# Side-chain changes in a minibinder against bacterial inorganic diphosphatase

The target is a bacterial inorganic diphosphatase, an enzyme that hydrolyzes pyrophosphate. The site consists mostly of loops, with some helical and strand residues, and mixes nonpolar with charged side chains.

Target sequence: MADLTTLPHHLDSARQSCRAIVETPRGRRSKFDYDPESGLFELGGLLAEGMAFPLDFGFVPSTLGEDGDPLDVLVLTDEPTFVGCLLTVRLLGVMEAEQTEDGRTARNDRLLAVAESSYLYEKISHVDQLPGAVVEQLQQFFVNYNAAKGKQFEVLAVRGPGRAAELVRQGSEALRRKQAGH

Starting binder, 64 residues: SPEEEERKRANAKVFNAFLDVLEAANKKGEEKAKEVAKELQVFRADMAKRSPEFLIHFDLFFGQ

All structures and outcomes here are computed predictions, not measurements. Each step alters the best binder so far, the incumbent, and its changes are kept only if the variant ranks higher.

## Step 1: leucine in place of Glu23, tryptophan in place of Ile56

Glu23 lies in binder helix 1 and Ile56 in helix 3. Their contacts are unknown, since the starting design cannot be placed reliably. Versus that design, the variant is predicted to be the stronger binder and becomes the incumbent. Leu23 rests against target Gln129, and Trp56 against target Arg26, Leu55 and Leu76. Added nonpolar surface at either position may help seat the helices.

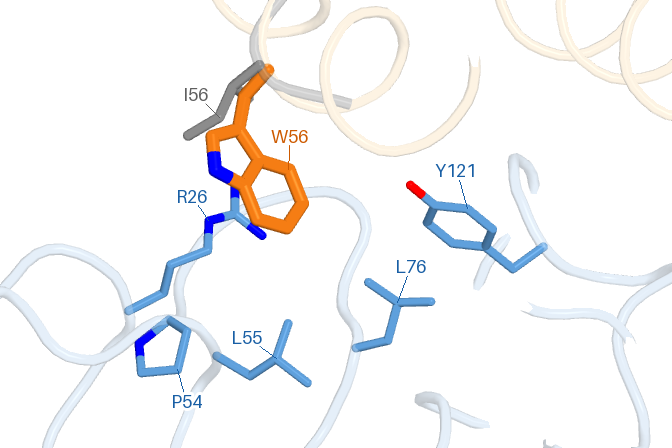
Tryptophan in place of Ile56 near target Arg26, Leu55 and Leu76, with the old side chain gray, the new orange and target residues blue. These views use one predicted model apiece and draw its polar contacts as dashes; the text counts only contacts that most of the models share.

## Step 2: glutamine in place of His57

His57, in helix 3, contacts target Asp78, Leu120 and Tyr121, hydrogen bonding to Tyr121 and the Asp78 backbone. Predicted binding deteriorates after the change, and the binder's placement becomes uncertain. Glutamine probably cannot reproduce the ring's combination of packing and hydrogen bonding.

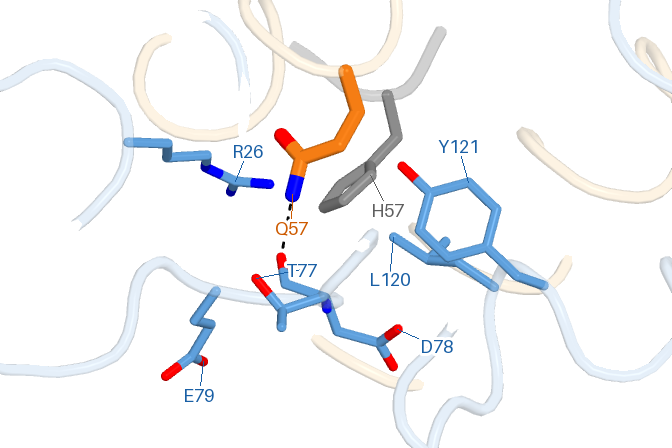
Glutamine in place of His57, near target Asp78, Leu120 and Tyr121.

## Step 3: leucine in place of Phe15, serine in place of Phe61

Phe15, in helix 1, lies against target Leu120 and Tyr121, and Phe61, in helix 3, against target Tyr121, Leu130 and Pro131. In the modelled complex, the variant binds far less favorably than the incumbent and finds no dependable position. Losing one or both rings likely hollows out the hydrophobic interface.

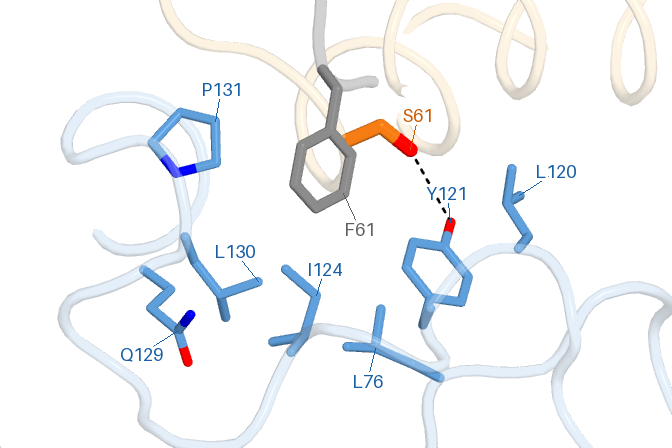
Serine in place of Phe61, near target Tyr121, Leu130 and Pro131.

## Step 4: methionine in place of Asn16, glutamate in place of Asp20

Both original helix 1 residues touch target Lys123, Asp20 through a salt bridge, and Asn16 hydrogen bonds to the target's Tyr119 backbone. Predicted binding is greatly impaired, with no reliable arrangement. Methionine cannot make that hydrogen bond, and glutamate, though still negative, may be too long.

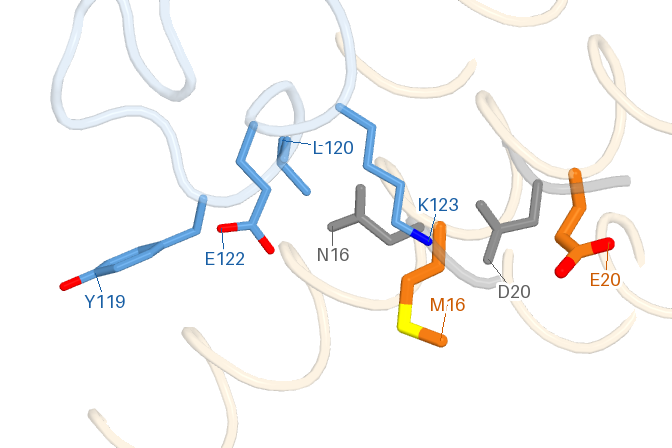
Methionine in place of Asn16 and glutamate in place of Asp20, on the incumbent's pose near target Tyr119 and Lys123.

## Step 5: isoleucine in place of Asn16, valine in place of Phe61

Asn16 bonds to the target's Tyr119 backbone, while Phe61 covers target Tyr121, Leu130 and Pro131. Expected binding moves sharply downward, and no contacts can be assigned. Either change could be responsible: isoleucine lacks the amide, valine lacks the ring's reach, and both are β-branched, which helices tend to disfavor.

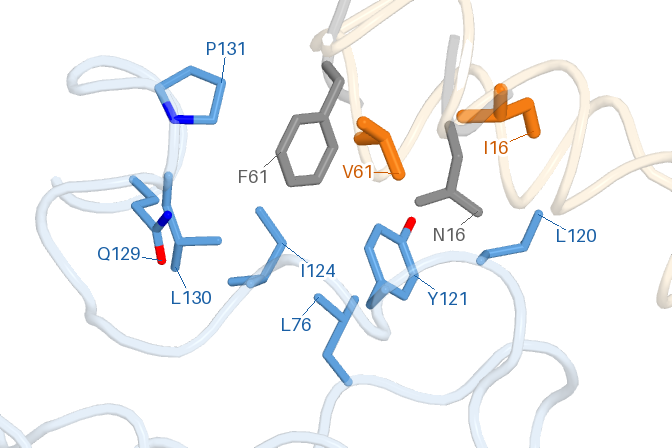
Valine in place of Phe61 and isoleucine in place of Asn16, on the incumbent's pose near target Tyr121 and Pro131.

## Step 6: tryptophan in place of Arg9

Arg9, in helix 1, lies along target Tyr119 and hydrogen bonds to it. Versus the incumbent, the variant is predicted to be the weaker binder. Tryptophan keeps the packing without the bond, and its rigid bulk may suit this spot less than a flexible, positive side chain.

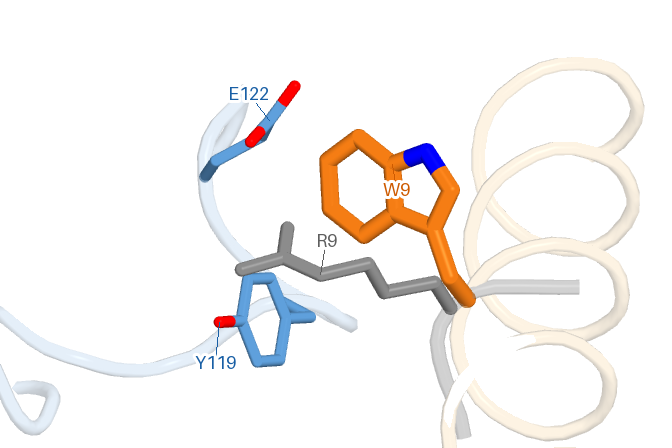
Tryptophan in place of Arg9, near target Tyr119 and Glu122.

## Step 7: aspartate in place of Glu5 and Phe15, proline in place of Asp20, valine in place of Leu60

In helix 1, Glu5 grazes target Tyr119, Phe15 covers target Leu120 and Tyr121, and Asp20 pairs with target Lys123. Leu60, in helix 3, meets target Val134. Computed binding deteriorates severely, leaving the complex undefined. Plausible causes include a charge facing nonpolar surface and a proline that removes the salt bridge and distorts the helix.

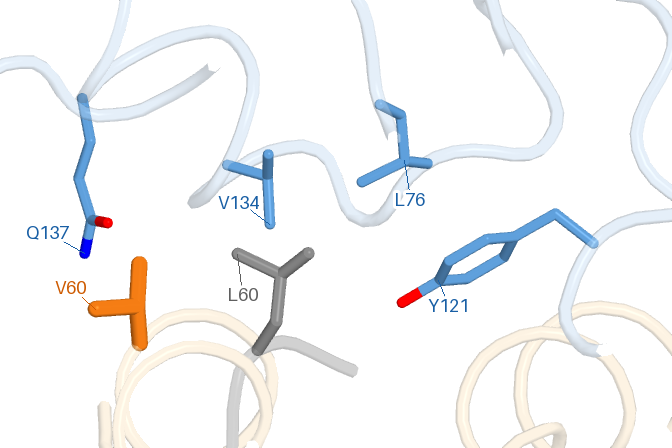
Valine in place of Leu60, on the incumbent's pose near target Leu76 and Val134.

## Step 8: tyrosine in place of Leu22

Leu22, in helix 1, makes no consistent contact with the target. In the modelled complex, the variant binds far more favorably and becomes the incumbent.

Tyr22 only brushes target Gln129, Leu130 and Pro131, too little to explain the gain. Elsewhere, Leu23 reaches target Ile124, Gln64 meets target Ala133, and binder Asn26 hydrogen bonds to the target's Asp128 backbone, although Asn16 leaves target Lys123. The larger ring may act indirectly, adjusting how the binder sits.

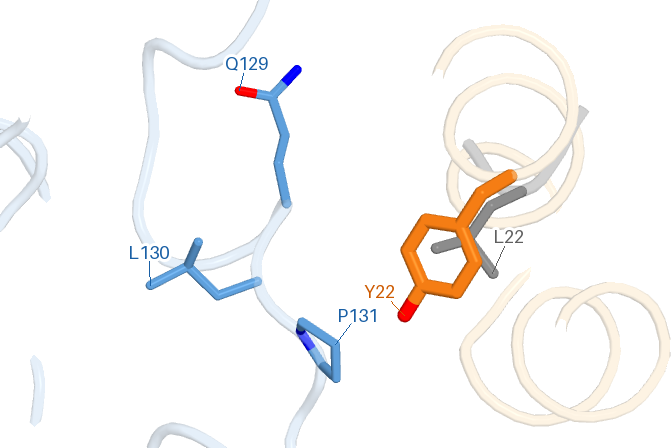
Tyrosine in place of Leu22, near target Gln129, Leu130 and Pro131.

## Step 9: tyrosine in place of Phe15, glutamate in place of Leu23

Phe15 contacts target Leu120 and Tyr121, and Leu23 contacts target Ile124 and Gln129. Predicted binding is impaired. Tyr15 keeps the packing and adds a hydrogen bond to target Tyr121, but Glu23 only skims target Gln129, and binder Leu19 also loses target Ile124. Reduced nonpolar coverage may outweigh the new bond.

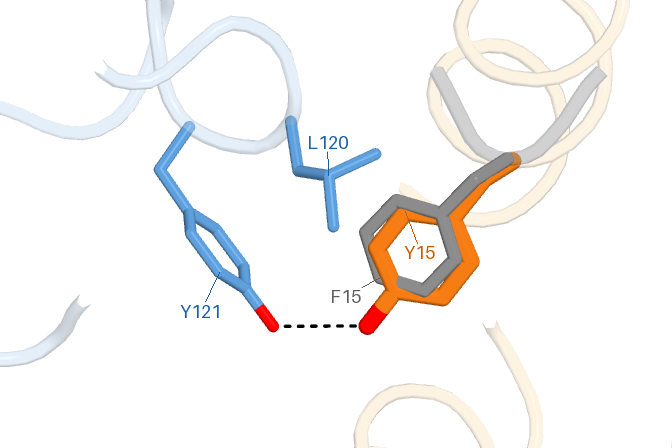
Tyrosine in place of Phe15, near target Leu120 and Tyr121.

## Step 10: lysine in place of Asn26, aspartate in place of Trp56, tryptophan in place of Leu60, leucine in place of Gln64

Asn26 bonds to the target's Asp128 backbone, Trp56 covers target Arg26 and Leu76, Leu60 meets target Val134, and loop residue Gln64 meets target Ala133. Expected binding falls steeply.

Lys26 hydrogen bonds to the target's Leu130 backbone, and Trp60 spans target Leu55, Leu76 and Val134 while bonding to target Gln137. However, Asp56 and Leu64 make no lasting contact, and His57 loses its bond to target Asp78. These losses probably outweigh the gains.

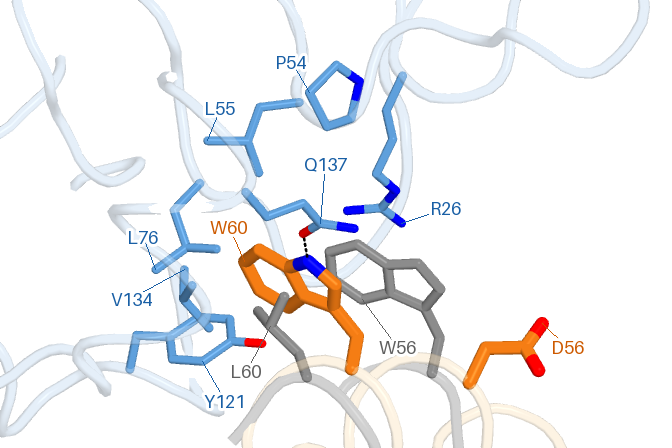
Tryptophan in place of Leu60 and aspartate in place of Trp56, near target Arg26, Leu76 and Val134.

## Step 11: valine in place of Leu19, arginine in place of Glu30, glutamate in place of Phe54, glutamine in place of Leu60

Leu19 (helix 1), Phe54 and Leu60 (helix 3) contact target Ile124, Leu120 and Val134 respectively, while Glu30 (helix 2) grazes target Gly132. Versus the incumbent, the variant is predicted to be a much weaker binder, with no trustworthy placement. Shorter or polar side chains likely match these nonpolar partners poorly, though no change is isolated.

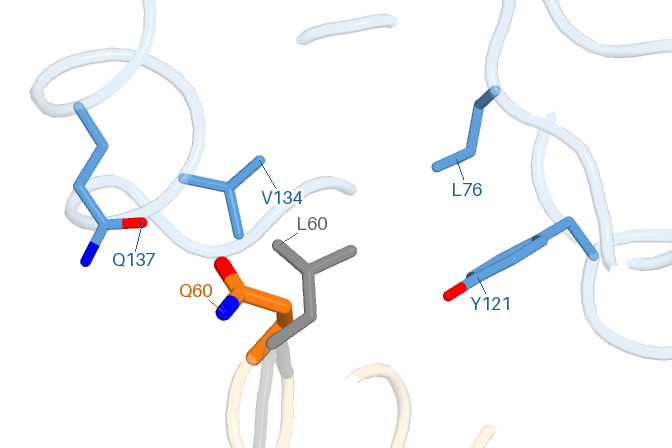
Glutamine in place of Leu60, near target Leu76, Val134 and Gln137.

## Step 12: glutamate in place of Leu23, histidine in place of Asn26, tryptophan in place of Phe54, leucine in place of Phe61

Leu23 touches target Ile124 and Gln129, Asn26 the target's Asp128 backbone, and Phe54 target Leu120. Phe61 nestles among target Tyr121, Ile124, Leu130 and Pro131. Computed binding deteriorates greatly. Trp54 still meets target Leu120, but Glu23 and His26 largely disengage, and Leu61 retains only target Pro131. Thinner packing around target Ile124 is a likely contributor.

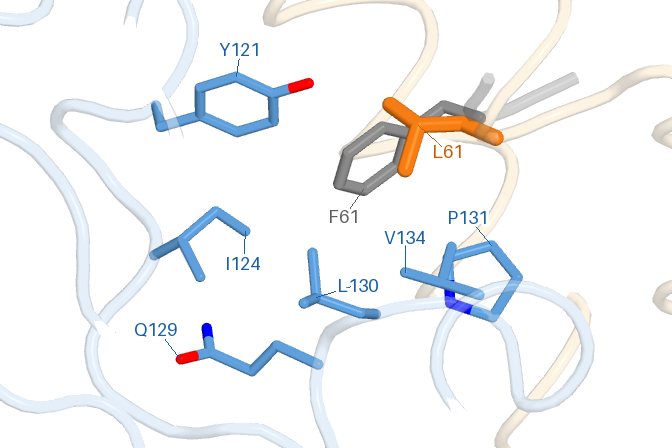
Leucine in place of Phe61, near target Tyr121, Ile124 and Pro131.

## Step 13: lysine in place of Arg9, leucine in place of Asn26 and Phe54, serine in place of Glu53

Arg9 touches target Tyr119, Asn26 the target's Asp128 backbone, and Phe54 target Leu120. Glu53, in helix 3, has no stable partner. In the modelled complex, the variant binds more favorably, and all four changes are kept.

Ser53 hydrogen bonds to target Glu79 and the Asp78 backbone, and Leu26 rests on target Gln129. Lys9 keeps target Tyr119, while Leu54 only grazes target Leu120. His57 adds a bond to the target's Thr77 backbone. A small hydroxyl side chain plausibly suits this acidic loop better than a carboxylate, but no single change can be credited.

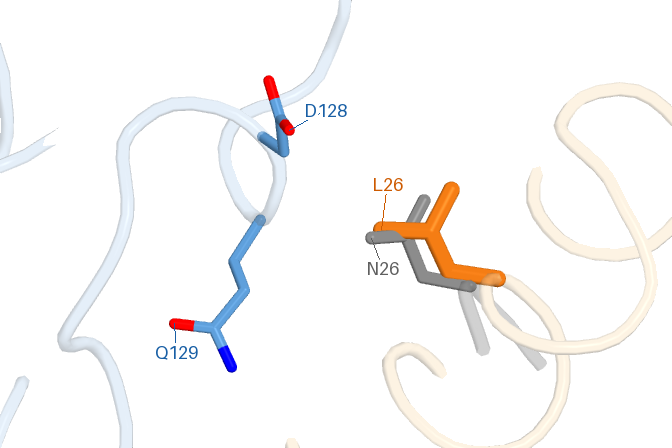
Leucine in place of Asn26, near target Asp128 and Gln129.

## Step 14: glutamine in place of Glu5, serine in place of Leu54

Glu5 now packs against and hydrogen bonds to target Tyr119, and Leu54 lightly touches target Leu120. Predicted binding is impaired. Both new residues merely graze those partners, and Ser53 loses its bonds to the acidic loop. Glutamine may be the poorer hydrogen bond acceptor, or Ser54 may unsettle its neighbor.

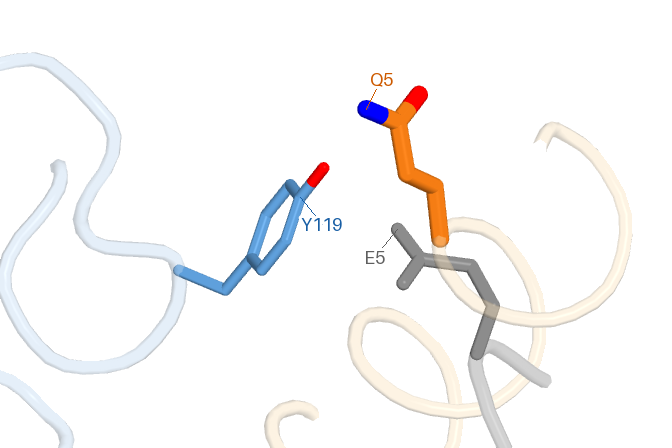
Glutamine in place of Glu5, near target Tyr119.

## Step 15: tyrosine in place of Leu26, asparagine in place of Ser53

Leu26 contacts target Gln129, and Ser53 bonds to target Asp78 and Glu79. Expected binding moves downward. Tyr26 touches target Asp128 and Gln129 and bonds to the former's backbone, but Asn53 disengages and His57 loses its bond to target Thr77. Asparagine may fit the acidic loop too poorly for tyrosine to compensate.

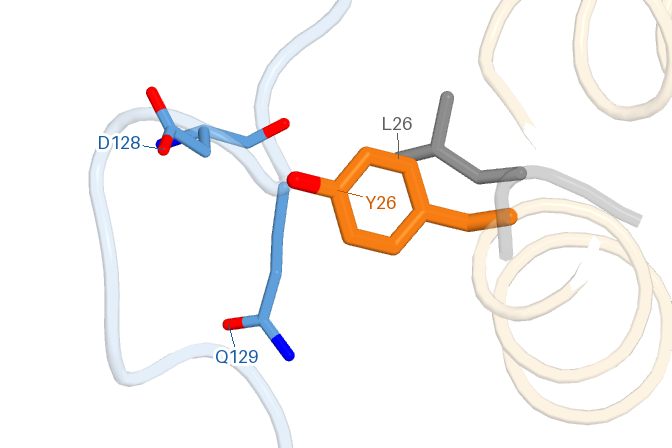
Tyrosine in place of Leu26, near target Asp128 and Gln129.

## Step 16: methionine in place of Tyr22, lysine in place of Phe61

Tyr22 brushes target Gln129 and Pro131, while Phe61 sits among target Tyr121, Ile124, Leu130 and Pro131. Versus the incumbent, the variant is predicted to be a far weaker binder and cannot be positioned with confidence. Lysine probably brings charge into a nonpolar patch, and losing Tyr22 may add to the cost.

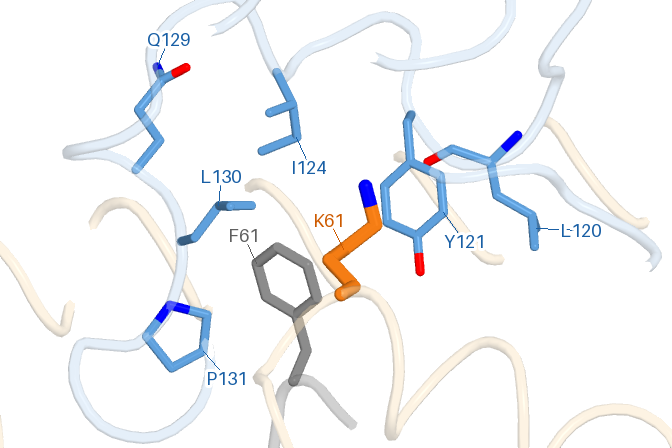
Lysine in place of Phe61, on the incumbent's pose near target Tyr121, Ile124 and Pro131.

## What the target wants from a binder

The best design comes from step 13 and is predicted to bind far better than the start, with a confidently modelled interface. It carries Lys9, Tyr22, Leu23, Leu26, Ser53, Leu54 and Trp56.

Final sequence: SPEEEERKKANAKVFNAFLDVYLAALKKGEEKAKEVAKELQVFRADMAKRSPSLLWHFDLFFGQ

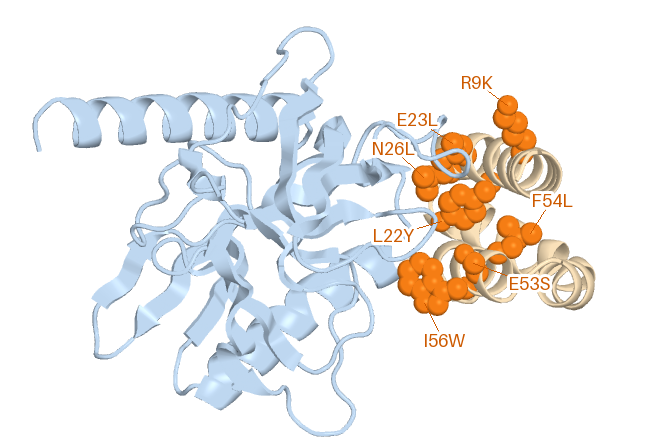
The final complex, with the target pale blue, the binder pale orange and side chains that differ from the start as orange spheres.

The predictions favor a nonpolar face across binder helices 1 and 3. Phenylalanines at 15 and 61 flank target Tyr121, leucines at 19, 23 and 60 cover target Ile124 and Val134, and Trp56 lies against target Arg26. Around this face they favor polar partners: Glu5 and Asn16 for target Tyr119, Asp20 for target Lys123, and Ser53 and His57 for the acidic loop.

Single changes support histidine at 57, tyrosine at 22 and arginine over tryptophan at 9, where lysine also appears acceptable. The other preferences are inferred from combined changes. The predictions disfavor variants that remove the ring at 61, put charge on the nonpolar face, place proline within helix 1, or gain new hydrogen bonds at the expense of central packing.